Biochemist: The target is a bacterial thioredoxin domain-containing protein.

Target sequence: MALMQSTMLTLGTKAPDFSLTDVVSGQNVSLDTFKNKKALLVMFICRHCPYVQHVKEELARIGKDYKDKDIGIVSISSNDPASYPQDAPESLREMAEEEGFTFPLLFDETQAVAKEYTAVCTPDFFLFDKERKLAYRGQLDDSRPGNNFPTDGHDLRNAIDNVLNDESVTDNQKPSSGCSIKWKESN

Starting minibinder: QSIIELLIRLLERMRASAPEAQDWAEFLREVREENGGDLSPEQLQFLVQMVIEFLRNYIREKLAAAQQ

A model of the two together, with the target as the first chain:
């Protein structure tokens, strides 16, 4: 059974650090890269996962819509590319370029960042406030491949807007659903 | 048999050579169960297009591996 729901990391948890390479630009991106942004969104994604494929166009729209807002956006892929070659860095680069992602897509080769975030599935969304305390860990929206809800990012976008406007984020956070992260045997 | 059921069976047969196919088979099972299979023609076409794109990527990866 590959379907996983995200777990609830304790709200208020400080953002774990990262320093990883963006598969598109080849540049290093870290938590410090976004130090001057009011909000930070960290998304765990991959290419092979149908749940990510279902929402990828909305992820791209979020990147575009919030590009000029006071939020840093970063995505991280942590799957083992030996067992899942569609999640290898070159394949990830192709997806990011095809979809027009305006945010970096980082490759977590050692999977240490996924462990520190307690990420469990793709997609898995972590929204941090200006103090880098976790404010939202939940689903993108109610859209599922078999229902008629639009893939409009409703839940995540509301949380982002609340953080940007210094408004409280709802405590009623529905978990994200997706494919389990594909761990190396050593992990 | 619906086209979703046929795709699930195909993907399950592929899992030994493409572990990614297992996640796609489970995704399609969730779709079938969520609405009892009452998908609009547009929803069905979109799902089929998603599976076709996955299969294209799988074939491309296999061809690249064979050229090494």

Structural biologist: Every structure and outcome here is predicted, and none comes from a binding measurement.

Biochemist: The first trial is p.Glu20Thr, in the binder's second helix. How does it fare?

Structural biologist: It is inferior by the score to the parent, meaning the best design so far. Threonine keeps glutamate's contact with target His48 and Tyr84 but loses its hydrogen bond to the target's Gln86 backbone, probably for lack of reach.

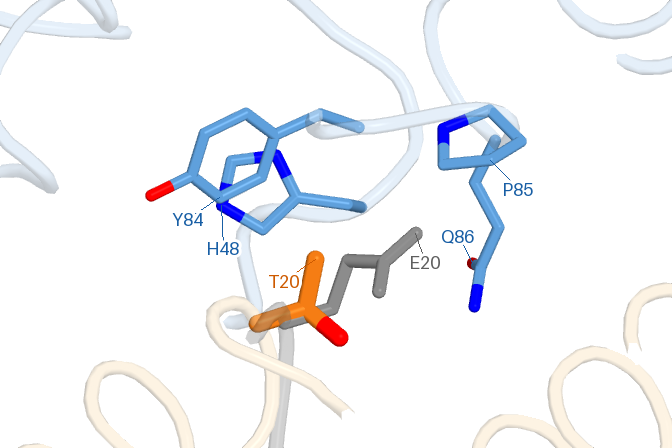
Position 20 in p.Glu20Thr (old side chain gray, new orange), with target His48, Tyr84 and Gln86 in blue. Dashes in these pictures mark polar contacts in a single prediction; the text goes by what most predictions agree on, which may be fewer bonds.

Biochemist: What about p.Asp23Glu, a turn along?

Structural biologist: By the score, it is inferior. The hydrogen bond to target His48 and salt bridge to target Lys182 survive, but packing against target Ala2 and His48 goes. The shorter acid seems to fit more snugly.

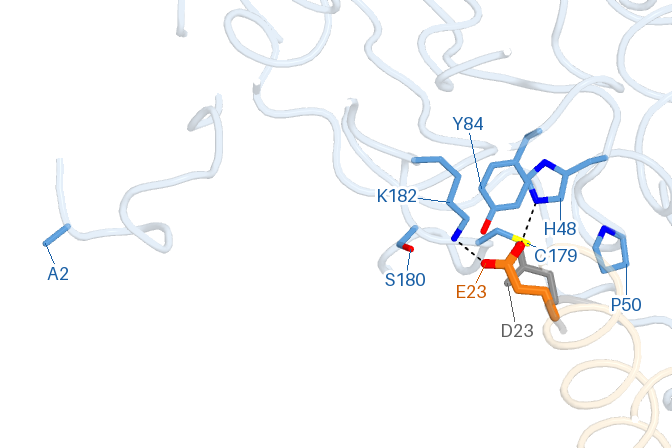
The p.Asp23Glu substitution beside target Ala2, His48, Cys179 and Lys182.

Biochemist: And p.Glu20Leu/p.Arg60Ala?

Structural biologist: That pair is far inferior by the score, and the complex cannot be modelled reliably. Leucine cannot supply Glu20's hydrogen bond, nor alanine the salt bridge from binder Arg60, in the third helix, to target Glu94. Either loss could contribute.

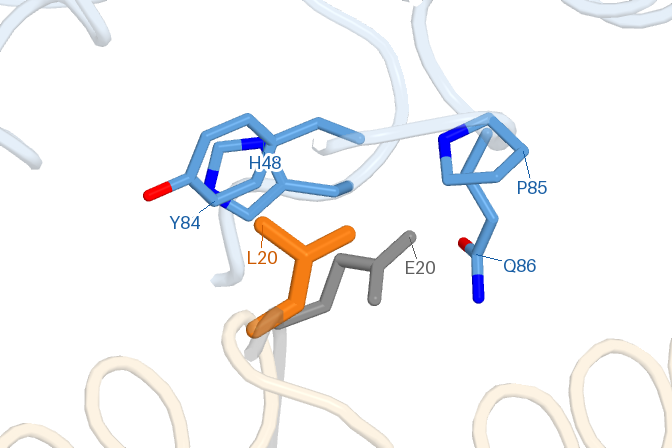
The site of p.Glu20Leu, with target His48, Tyr84 and Gln86.

Biochemist: How does p.Phe27Leu do, in the second helix?

Structural biologist: It comes out inferior by the score. Like phenylalanine, leucine rests against target Pro50, Tyr51 and Pro145, but other contacts shift, and binder Met50 leaves target His54. Being hydrophobic is apparently not enough here.

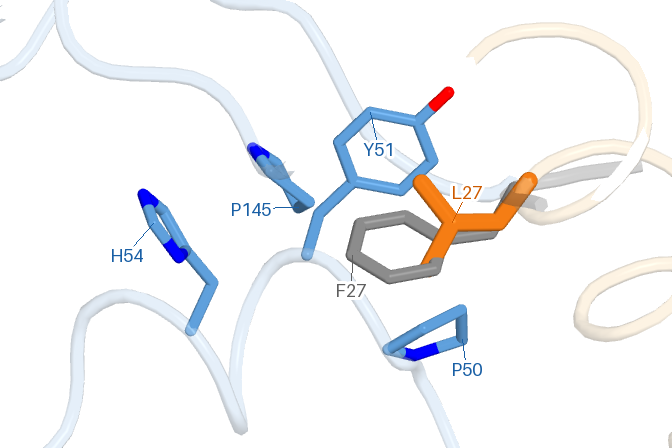
The p.Phe27Leu substitution among target Pro50, Tyr51 and Pro145.

Biochemist: What does p.Tyr58Trp do, in the third helix?

Structural biologist: The score is about unchanged, so the parent stays. Either ring only grazes target Gln86, suggesting that the extra bulk has little to engage.

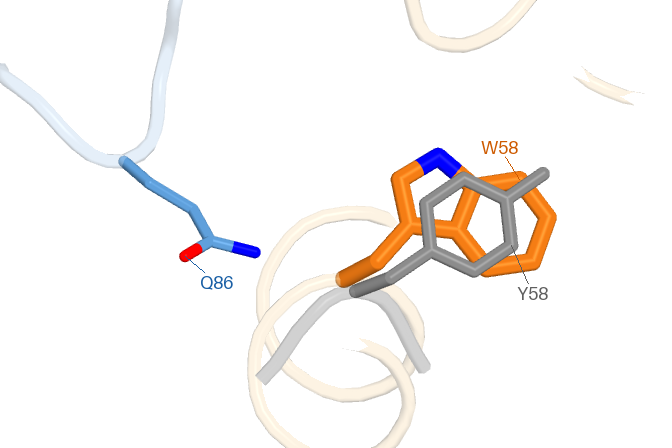
The p.Tyr58Trp substitution near target Gln86.

Biochemist: And p.Asn35Gln, in the second helix?

Structural biologist: It is roughly level by the score and is not kept. Both amides lie against target Gly146 and hydrogen-bond to its backbone, so that loop seems to accept either length.

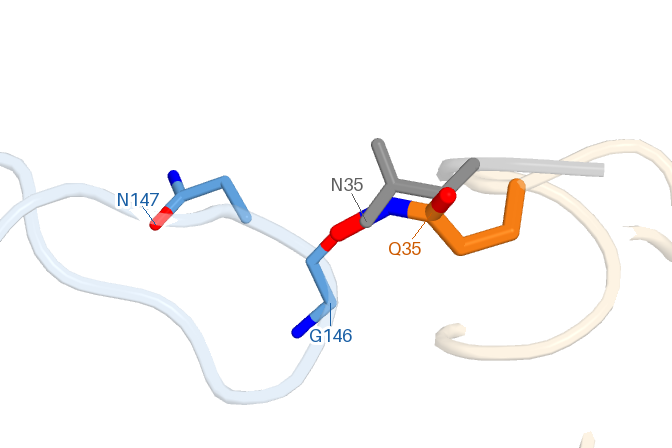
The p.Asn35Gln substitution beside target Gly146 and Asn147.

Biochemist: What happens with p.Phe27Met?

Structural biologist: It is superior by the score and becomes the parent. Methionine keeps the ring's partners, target Pro50, Tyr51 and Pro145, and its flexible, unbranched chain may mould to them better. Elsewhere, binder Val31 replaces Asn35 in packing against target Gly146, and binder Glu61 meets target Gln86.

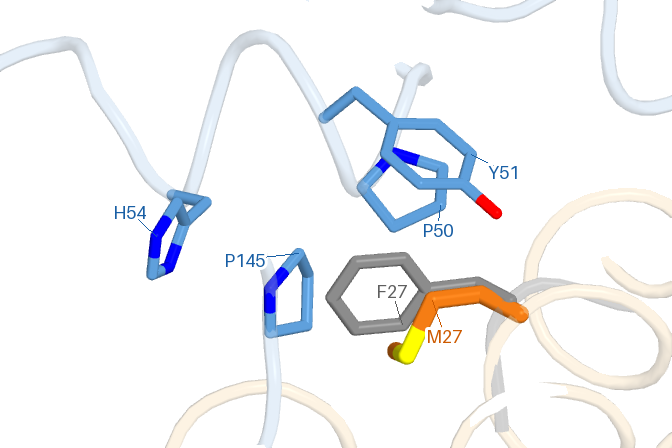
The p.Phe27Met substitution among target Pro50, Tyr51 and Pro145.

Biochemist: And p.Met27Ile?

Structural biologist: By the score, it is far inferior. Isoleucine touches the same target residues, and the binder's third helix even gains interactions with target Lys56 and Gln86, so the contacts do not explain the drop. Branching close to the backbone may suit both the helix and this patch poorly.

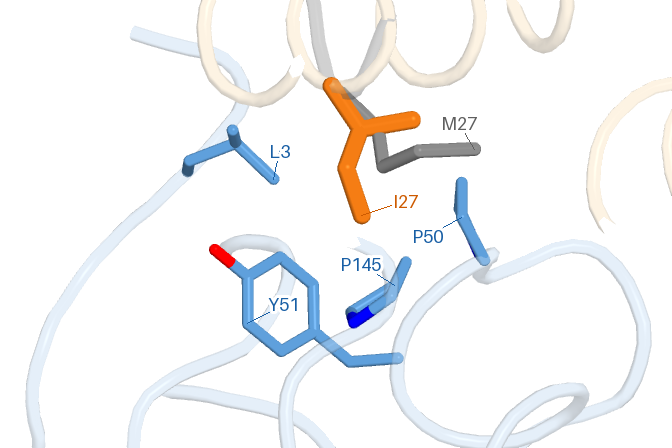
The p.Met27Ile substitution with target Leu3, Pro50, Tyr51 and Pro145.

Biochemist: How about p.Trp24Phe, also in the second helix?

Structural biologist: That one is inferior by the score. Tryptophan hydrogen-bonds to the target's His48 backbone and covers target Pro50 and Gln53. Phenylalanine, smaller and lacking the ring NH, retains only Pro50, which probably explains the decline.

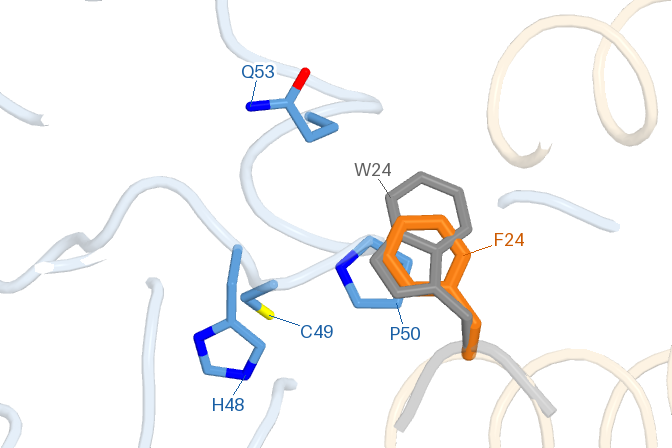
The p.Trp24Phe substitution beside target His48, Pro50 and Gln53.

Biochemist: What comes of p.Glu20Ile/p.Val31Met?

Structural biologist: The result is far inferior by the score. Isoleucine forfeits the hydrogen bond to target Gln86, while methionine keeps valine's partners, target Pro145 and Gly146. Packing against target Gln53, His54 and Gln86 also loosens elsewhere. The lost bond echoes the threonine result, but the substitutions' effects cannot be separated.

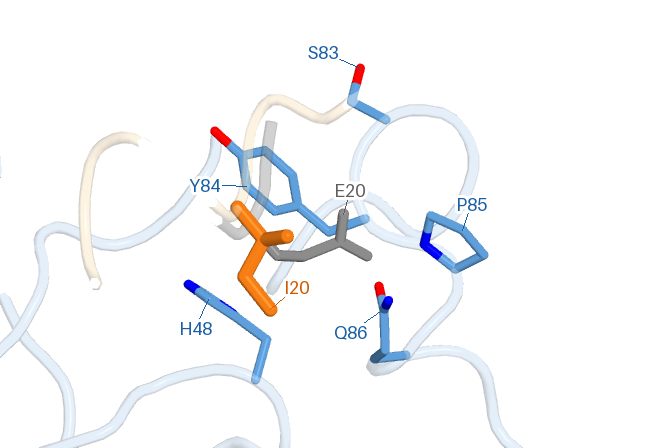
The p.Glu20Ile substitution near target His48, Tyr84 and Gln86.

Biochemist: And p.Glu61Phe, in the third helix?

Structural biologist: It proves superior by the score and is carried forward. Glutamate lies against target Gln86, whereas phenylalanine merely brushes target Pro85, so the contacts offer little explanation. An uncharged ring may suit this loop better than a carboxylate.

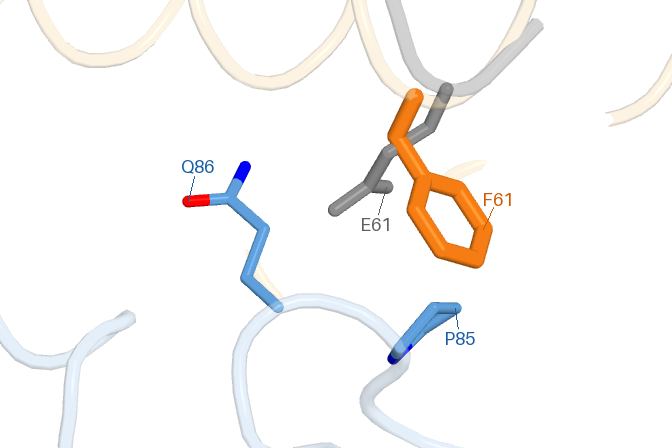
The p.Glu61Phe substitution beside target Pro85 and Gln86.

Biochemist: How does p.Phe54Leu/p.Phe61Met compare?

Structural biologist: It is inferior to the parent by the score. Methionine sits closer against target Pro85, but leucine scarcely reaches target Gln86, which binder Phe54 covers. Binder Arg60 also loses its salt bridge to target Glu94, though it escapes the like charge of target Arg47. Neither substitution can be blamed alone.

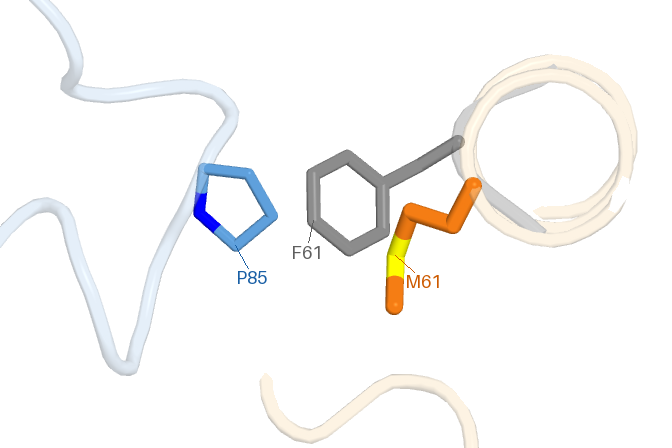
The p.Phe61Met substitution by target Pro85, with the old binder overlaid on the new pose.

Biochemist: What about p.Phe46Tyr, in that same helix?

Structural biologist: By the score it is superior, making it the new parent. Phenylalanine hardly meets target His54, whereas tyrosine leans on it and forms a hydrogen bond, presumably through the added hydroxyl. That seems to outweigh packing lost elsewhere with target His48, Gln53 and Gly146.

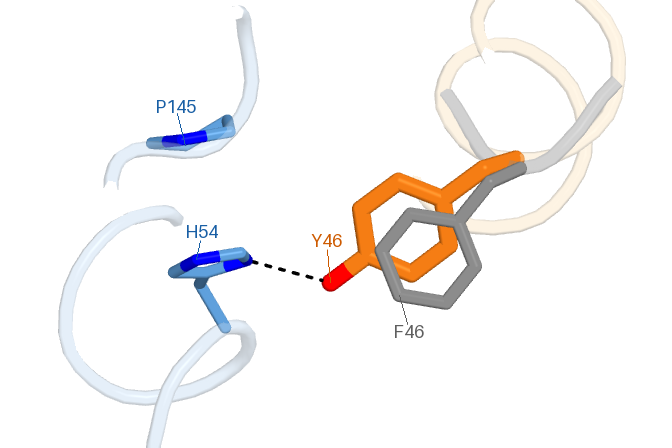
The p.Phe46Tyr substitution near target His54 and Pro145.

Biochemist: And p.Asn35His/p.Asn57Leu?

Structural biologist: Together they are superior by the score, and both are kept. Histidine preserves the hydrogen bond to the target's Gly146 backbone and adds packing there. Leucine, in the third helix, keeps asparagine's contact with target Gln86 and also reaches target Arg47. Binder Asp23 and Trp24 regain packing against target His48 and Gln53, respectively, though binder Val31 leaves target Pro145. Which substitution helps is unresolved.

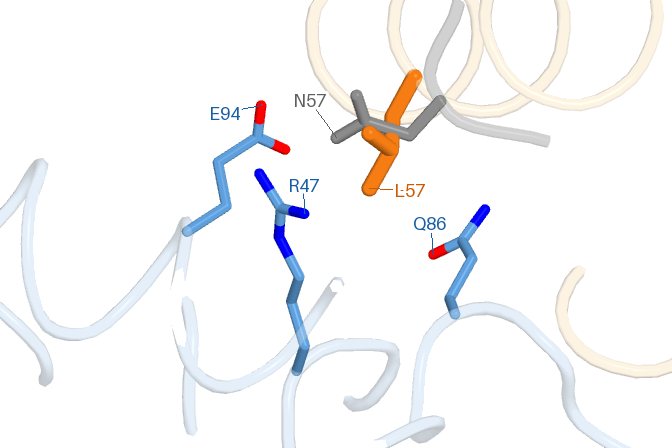
The p.Asn57Leu substitution with target Arg47, Gln86 and Glu94.

Biochemist: What does p.Gln43Glu do, in the third helix?

Structural biologist: It about ties with the parent by the score and is not adopted. Glutamine hydrogen-bonds to the target's Gly146 backbone and touches target Asn148. Glutamate, lacking the amide donor, bonds to Asn148 instead, apparently an even exchange.

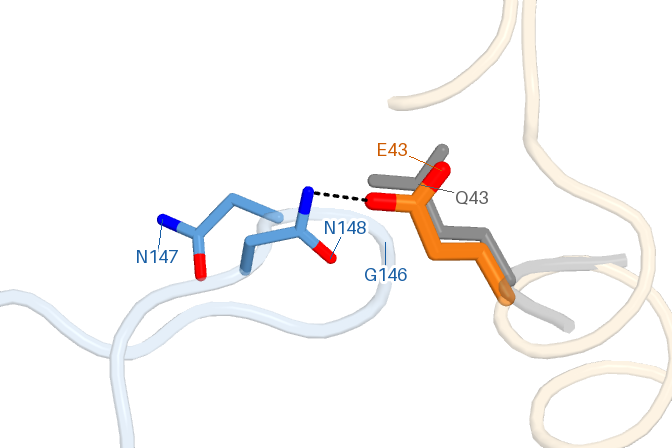
The p.Gln43Glu substitution beside target Gly146, Asn147 and Asn148.

Biochemist: Which design is best overall?

Structural biologist: The one carrying p.Phe27Met/p.Asn35His/p.Phe46Tyr/p.Asn57Leu/p.Glu61Phe. It is far superior to the start by the score, with a confidently predicted interface.

Its sequence is: QSIIELLIRLLERMRASAPEAQDWAEMLREVREEHGGDLSPEQLQYLVQMVIEFLRLYIRFKLAAAQQ

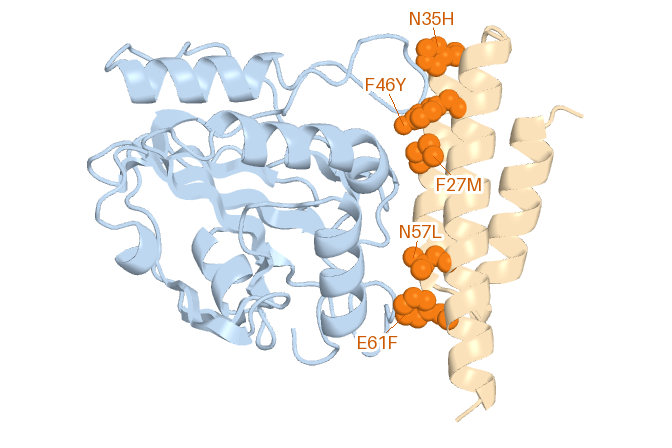
The whole final complex, with the target pale blue, the binder pale orange and side chains that differ from the start as orange spheres.

Biochemist: So what does this target want from a binder?

Structural biologist: In the binder's second helix, the predictions favor Glu20 bonding to the target's Gln86 backbone, the short acid Asp23 engaging target His48 and Lys182, and Trp24 donating to the target's His48 backbone. Flexible Met27 suits the patch of target Pro50, Tyr51 and Pro145.

In the third helix, they favor Tyr46 bonding to target His54, and Phe61, which in the final model lies against target Pro85, Gln86 and Ser91. Binder Phe54, Leu57 and Arg60 engage target Gln86, Arg47 and Glu94, respectively, though their individual worth is untested. Binder positions 35 and 43 tolerate different hydrogen-bonding side chains along the target's Gly146 loop.

The predictions argue against giving up binder Glu20, lengthening Asp23, removing Trp24's indole, or placing a branched side chain at position 27, especially isoleucine.